# A nanobody at the surface of a ToxN/AbiQ toxin

The starting design is a 116-residue nanobody, modelled against a largely helical patch of a bacterial ToxN/AbiQ family toxin from a type III toxin-antitoxin system.

Target sequence: MEKLNFYYVDFAYTNYLKNAEIEKRGVSRVPNMDYGVSRKRKFLCGVVLQVREMNYYVPVTSFKQQKPDNFLIQADNGQIVASLRFNYMFPVPKSALSLRSIDDEPDRAYRALLAQELRFCIKNQERIQYLAERTYKRVLLGKNPGLVANSCDFLLLEHKCQLWVTQNTDG

Starting nanobody: EVQLVESGGGQVETGGSLRLSCQASGSTSGVLYYAWFRQRPGKEREFVATIIVGNGRTTYGSSVKGRFTISRDNAKSTVYLQMNSLKPEDTAVYYCYAATLKTSSWGQGTQVTVSS

Predicted structure:
């Protein structure tokens, strides 16, 4: 199993997924991966789950409250600084990703924070992957309608991801 | 492993109806959802319908919504595709599909031919 890392995702791909969810559900749970209030580009952590031939990535968010379907990220001093919210995870093909290289971050304070966050995720990788799988099963089995309504439509997005890959394959 | 056997394919006139069946056997307790896919002549395999085992939720491809219905009989371990108002463009090999977390299982397919 590869070590967790941080990634940017192609906005064309995430918009493609959002449009599919809007067409089917009237709303999308695929996160906006655009710049937030901090003016820093949002990024994903992955691979947190492999479902057959597809790899799932989860947004790294500033939300700091414990919920059943998230994982809280601690800085070196033990403070909660971020979370992984698995109900917003989605499949991403390699062609739509680029590495979020920590060494390339020009803001020294932010670079140090990112390094702490990544180190904590790697240290807890087995737990993170377990929680991602648990959320996947909880959403698919559908026993909690609130969770289903507030999660990405994993099956729809898997089908769209496979179509995206096929459309970019010259065959 | 899950084994899938489709039946019910054949030739039918435009506007007609057909019901496909898919018998599932083997280690079916791990199946999260069943689906139907089809491959039209000269086209890639495409999604038709899905049914979630846990809550029975169904979804459909846009070209078949309102005309096709997926259903499941738990007691018989059988998944159905009711196809109404058939059109020549529905001519395809139809495949049953079962997904667990780690595996995909496909049937051998059944031919549906819709004539003018």
């Amino acid at each position: 199993m590869e070590k967790l890392n941080f990634y940017y995702v192609d906005f064309a791909y995430t918009n493609y997924l959002k449009n599919a969810e809007i067409e089917k559900r009237g709303v999308s749970r695929v996160p906006n991966m655009d710049y937030g209030v901090s003016r820093k580009r949002k990024f994903l952590c992955g691979v947190v789950l492999q479902v057959r031939e597809m790899n799932y990535y989860v947004p790294v968010t500033s939300f700091k409250q414990q919920k059943p379907d998230n994982f809280l990220i601690q800085a070196d001093n033990g403070q909660i600084v971020a979370s992984l919210r698995f109900n917003y995870m989605f499949p991403v093909p390699k062609s739509a990703l680029s590495l979020r290289s920590i060494d390339d971050e020009p803001d020294r304070a932010y670079r140090a924070l990112l390094a702490q966050e990544l180190r904590f995720c790697i240290k807890n990788q087995e737990r993170i992957q377990y929680l991602a799988e648990r959320t996947y099963k909880r959403v698919l089995l559908g026993k909690n309608p609130g969770l289903v309504a507030n999660s990405c439509d994993f099956l729809l997005l898997e089908h769209k991801c496979q179509l995206w890959v096929t459309q970019n394959t010259d065959g | 492993e899950v084994q899938l056997v489709e039946s019910g394919g054949g030739q039918v006139e435009t506007g007609g109806s057909l019901r496909l069946s898919c018998q599932a056997s083997g280690s079916t307790s791990g199946v999260l959802y069943y689906a139907w896919f089809r491959q039209r002549p000269g086209k890639e395999r495409e999604f038709v319908a899905t049914i979630i085992v846990g809550n029975g939720r169904t979804t459909y491809g846009s070209s078949v919504k309102g005309r096709f219905t997926i259903s499941r009989d738990n007691a018989k371990s059988t998944v159905y595709l009711q196809m109404n108002s058939l059109k020549p463009e529905d001519t395809a090999v139809y495949y049953c599909y079962a997904a667990t977390l780690k595996t995909s299982s496909w049937g051998q397919g059944t031919q549906v031919t819709v004539s003018s």

Residues are numbered sequentially along each chain, without an antibody scheme. The binder's L32 (CDR1) and I52 (CDR2) rest on target L140, its Y33 on target L155, and its framework residues F37 and F47 on target H159. In CDR3, L101 lies against target E133 and Y136. Target R52 sits against binder A99 and hydrogen-bonds with Y33, Y97 and the T100 backbone.

Every structure and every effect on binding here is computed, and nothing is measured. Each variant carries mutations in the binder and is compared with the parent sequence, the best design so far.

## First contacts across the three loops

Does binding get worse or better with I52L+G54D? Worse, the prediction says. In the parent sequence, I52 rests on target L140 and G54 grazes target L141. The variant has no reliable bound pose, so contacts cannot show which mutation is responsible.

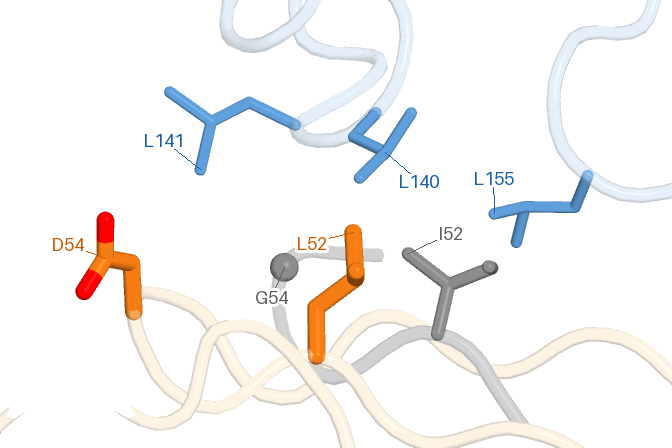
I52L+G54D near target L140, L141 and L155, with old side chains gray, new ones orange and target residues blue. Throughout, dashed lines are the polar contacts of just the one model drawn; the text goes by what most predictions agree on, which may be fewer bonds.

Is T59Q+L101F enhancing, neutral or detrimental? Neutral for predicted affinity, so neither mutation is kept. Position 59 stays at the fringe, near target K24. F101 retains leucine's contacts with target E133 and Y136, adding V51, K137 and a backbone hydrogen bond with R52, but the pair yields no net gain.

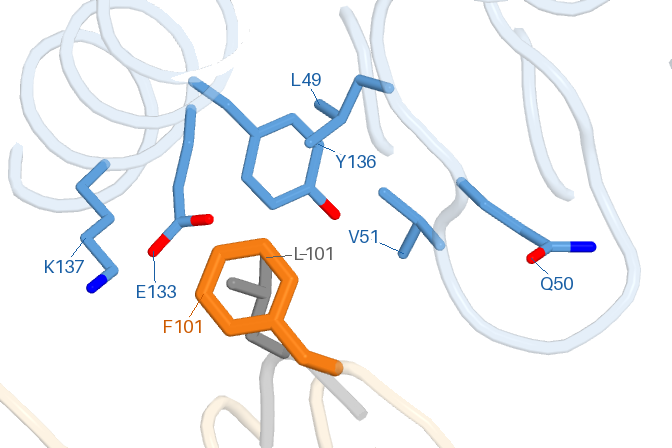
L101F among target V51, E133, Y136 and K137.

What is the call on Y33H: keep, cut or indifferent? Keep; predicted binding improves. The smaller histidine still lies against target L155, but tyrosine's hydrogen bond to target R52 goes, as does binder F47's contact with target H159. These losses do not explain the gain.

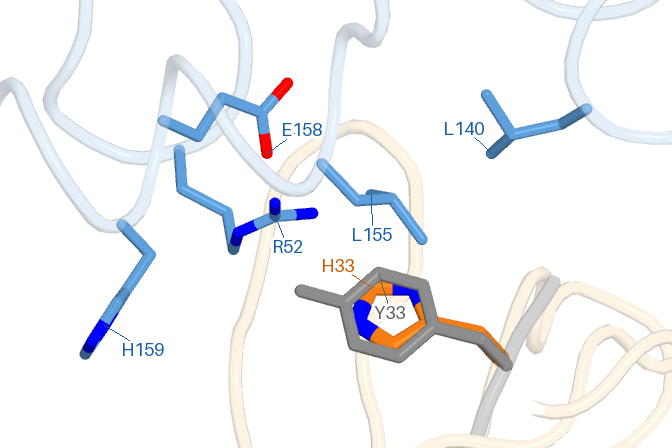
Y33H beside target R52, L155 and H159.

Will the target be bound less tightly after I52V? No, about equally tightly in the model, and isoleucine stays. Isoleucine now only brushes target L140 and L155, whereas valine settles onto L140 and binder T59 gains a hydrogen bond to target K24. The position seems to tolerate a shorter aliphatic side chain.

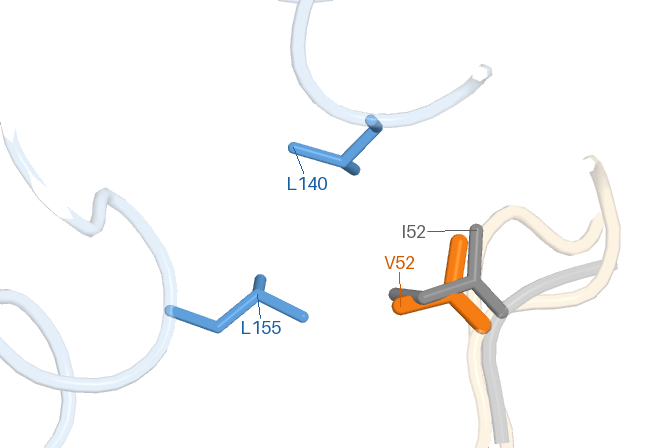
I52V next to target L140 and L155.

Does the L32W variant hold on more tightly? Seemingly not; its predicted grip loosens sharply. Leucine nestles against target Y136 and L140, while the tryptophan variant cannot be placed with confidence. The double ring may be too bulky for this hydrophobic spot.

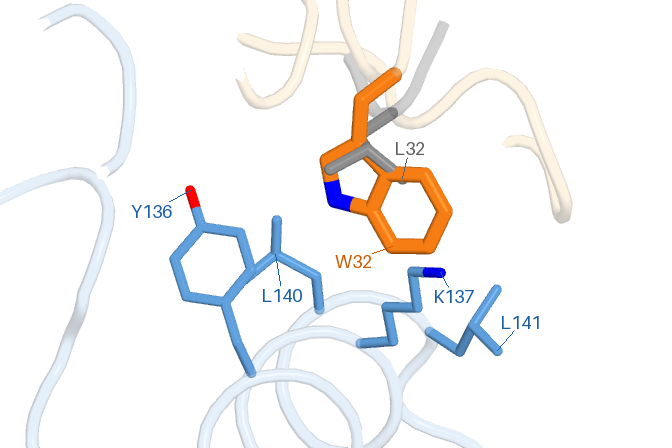
L32W facing target Y136, K137, L140 and L141.

How does R57T+L101V compare with the parent sequence? It is predicted to bind far more weakly, with no dependable pose. R57 only skims target G142 and V148, whereas L101 contacts target E133 and Y136 and bonds to the R52 backbone. Valine may lack the necessary reach, though neither mutation is tested alone.

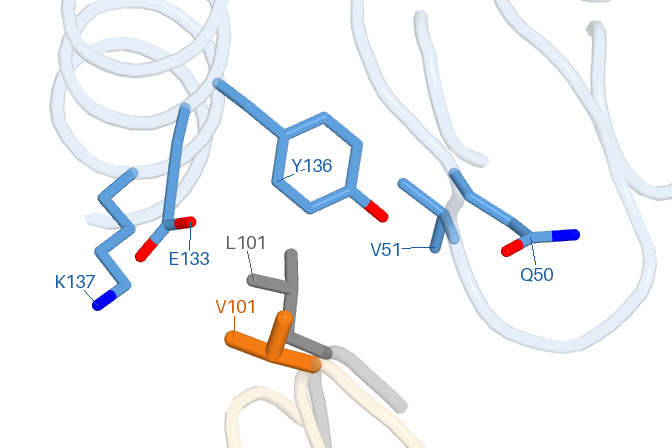
L101V overlaid on the parent's pose, near target V51, E133 and Y136.

## CDR2 and the surroundings of target R52

Is binding worse or better with I52L+A99G? Most likely better, according to the model, and both mutations carry forward. Leucine brushes target L140 and L155 as isoleucine does, glycine has less contact than alanine with target R52, and binder N55 loses its hydrogen bond and packing with target L141. The contacts leave the improvement unexplained, and neither mutation can claim it alone.

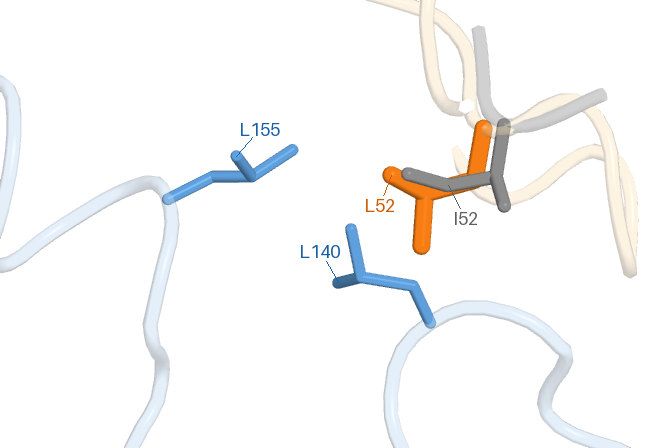
I52L beside target L140 and L155.

How should G54S+R57N be classified? Strongly detrimental to predicted affinity. Beforehand, G54 lightly touches target L140 and L141, and R57 has no steady partner. Afterwards, no trustworthy pose emerges. Glycine permits backbone angles that other residues resist, so losing it might distort CDR2, although R57N may contribute.

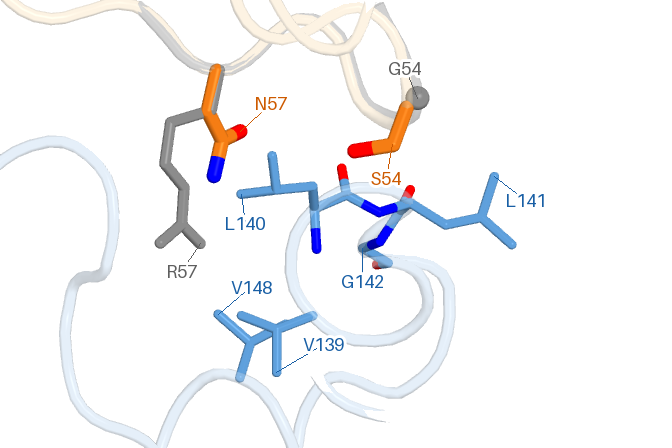
G54S+R57N overlaid on the parent's pose, near target L140, L141, G142 and V148.

Keep, cut or indifferent on G54R? Cut; computed binding is much worse. Glycine's light touch on target L140 and L141 gives way to an uncertain pose. This single mutation isolates position 54 and suggests that the loop needs glycine's small size or flexibility.

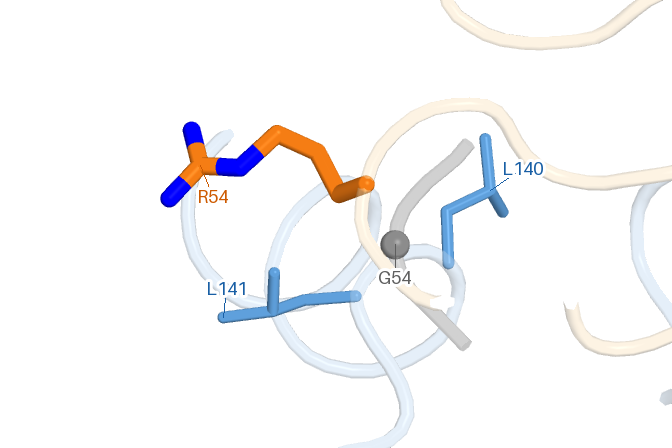
G54R next to target L140 and L141.

Will Y97Q+L101K leave the target less tightly bound? Yes, far less tightly by prediction, and without a credible pose. In the parent sequence, both positions hydrogen-bond to target R52, and L101 lies on target E133 and Y136. Lysine might pair with E133, but it would also bring charge close to the Y136 ring and target K137. Its effect cannot be separated from that of Y97Q.

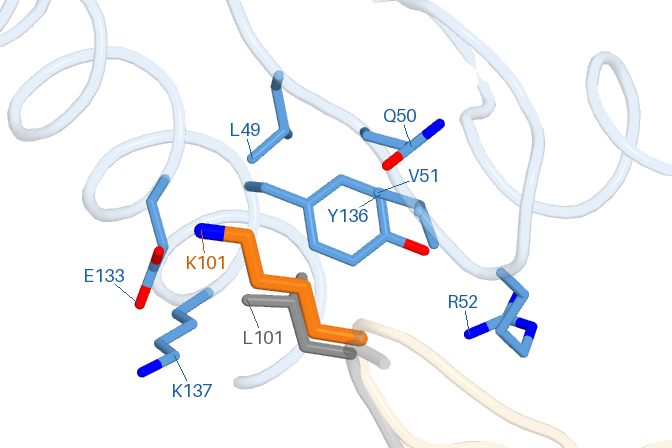
L101K overlaid on the parent's pose, among target R52, E133, Y136 and K137.

## Backbone contacts at target L141 and R52

Does the N55S variant hold the target more tightly? Seemingly yes, by a large predicted margin, and it becomes the parent sequence. Asparagine simply rests on target G142. Serine keeps that contact and makes two hydrogen bonds to the target L141 backbone, one through its own backbone and one through its hydroxyl. Binder L52 also settles onto target L140, and binder R57 bonds to the G142 backbone. The shorter side chain plausibly lets the whole loop sit closer.

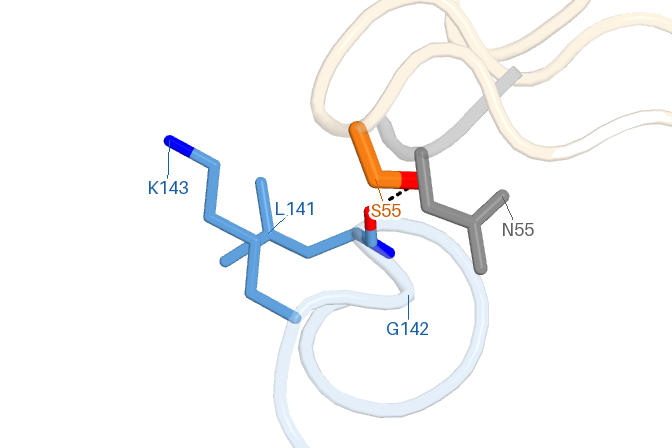
N55S alongside target L141, G142 and K143.

How does T100P bind relative to the parent sequence? Much more weakly, the model suggests. Threonine's backbone hydrogen-bonds to target R52, and the proline variant has no convincing pose. Proline lacks an amide hydrogen and restricts the backbone, either of which could upset this stretch of CDR3.

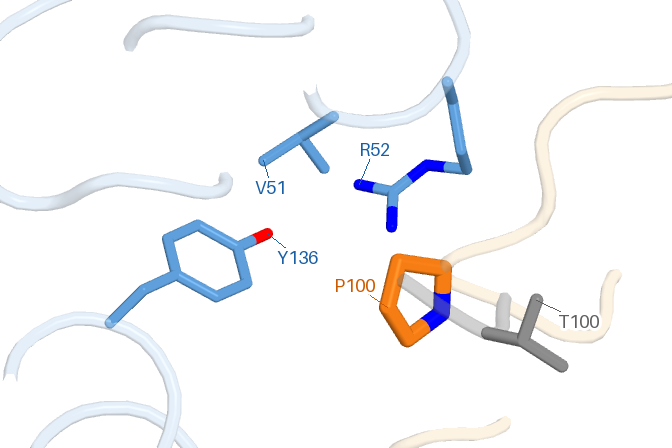
T100P overlaid on the parent's pose, near target V51, R52 and Y136.

Does G54K+S55P make binding worse or better? Far worse, in the prediction. The variant cannot be reliably positioned. It replaces both the glycine skimming target L141 and K143 and the serine bonded to L141, and proline has no hydroxyl to offer. Either change could be costly.

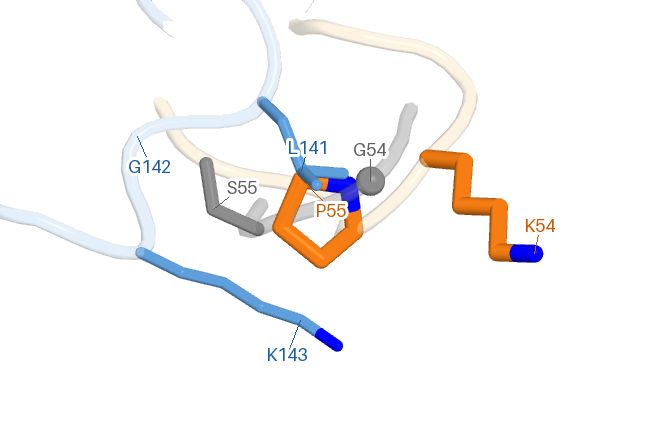
G54K+S55P beside target L141, G142 and K143.

Is S55G+T100D enhancing, neutral or detrimental? Heavily detrimental to modelled affinity. D100 preserves the backbone bond to target R52. G55, however, only grazes target L141, losing both of serine's hydrogen bonds, and binder R57 lets go of target G142. That points toward CDR2, though a cost from aspartate cannot be excluded.

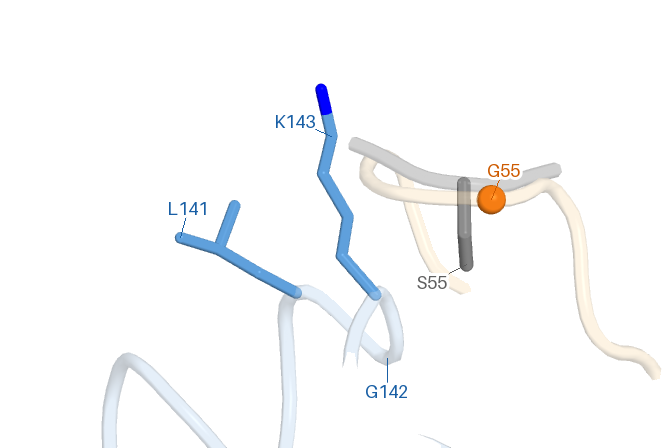
S55G near target L141, G142 and K143.

## Side chains along target E133 to K143

What is the call on Y97F+L101M? Keep both; binding is expected to improve. Phenylalanine gives up tyrosine's hydrogen bond to target R52. Methionine retains leucine's backbone bond with R52 and its packing on target E133, Y136 and K137, and also reaches target L49. Its flexible, nonpolar chain may suit this patch, but the gain belongs to the pair.

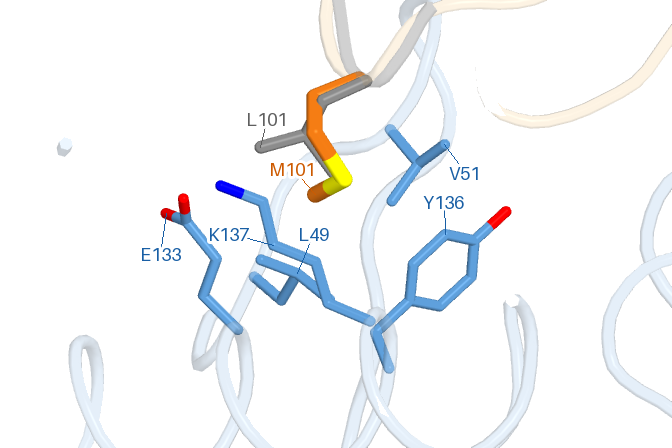
L101M among target L49, E133, Y136 and K137.

Will the target be held less tightly after G54W? Yes, much less tightly in the model. Tryptophan lies against target L141 and K143, which glycine merely skims, but binder L32 loses its contact with target Y136. The added bulk may shift the nanobody out of its preferred seat.

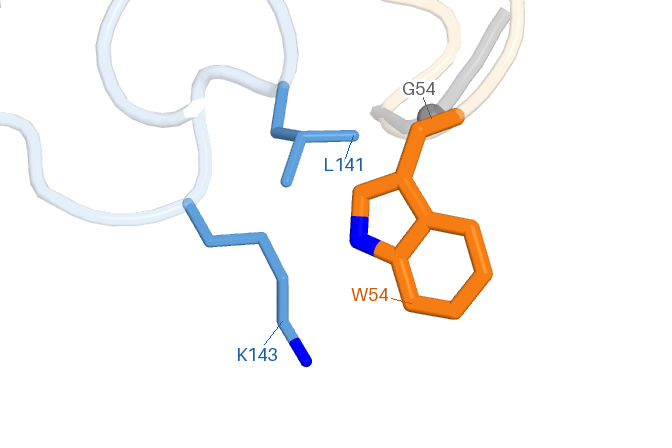
G54W beside target L141 and K143.

## The whole interface

The best design carries Y33H+I52L+N55S+Y97F+A99G+L101M. Its modelled interface is confident, and it is predicted to bind far better than the start.

Final nanobody: EVQLVESGGGQVETGGSLRLSCQASGSTSGVLHYAWFRQRPGKEREFVATILVGSGRTTYGSSVKGRFTISRDNAKSTVYLQMNSLKPEDTAVYYCFAGTMKTSSWGQGTQVTVSS

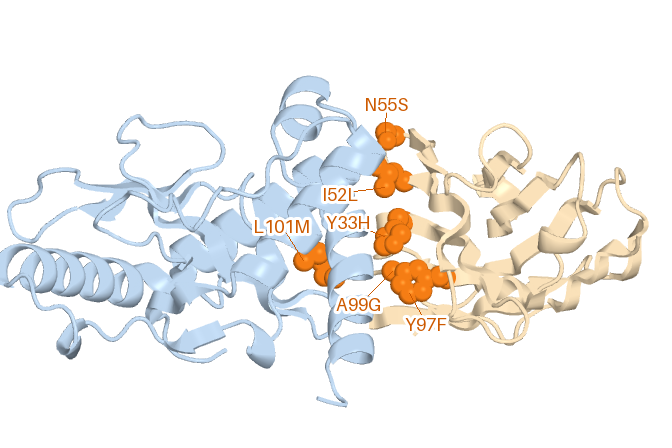
The final complex, with the target pale blue, the binder pale orange and side chains that differ from the start as orange spheres.

The predictions favor medium-sized nonpolar side chains on the target's helical face: binder L32 on target Y136 and L140, binder L52 on L140, and binder M101 across target L49, E133, Y136 and K137. At binder position 33, beside target L155, they prefer histidine to tyrosine.

They also favor hydrogen bonds involving backbone. A small hydroxyl side chain at binder position 55 engages target L141, binder R57 reaches target G142, and the backbone of binder positions 100 and 101 holds target R52. The tyrosine bonds to R52 appear dispensable.

The mutations to avoid are tryptophan at binder position 32, proline at 100 and replacement of G54, since every variant lacking that glycine fares worse. Valine or lysine at 101 and glycine or proline at 55 are also suspect, though they appear only in paired mutations.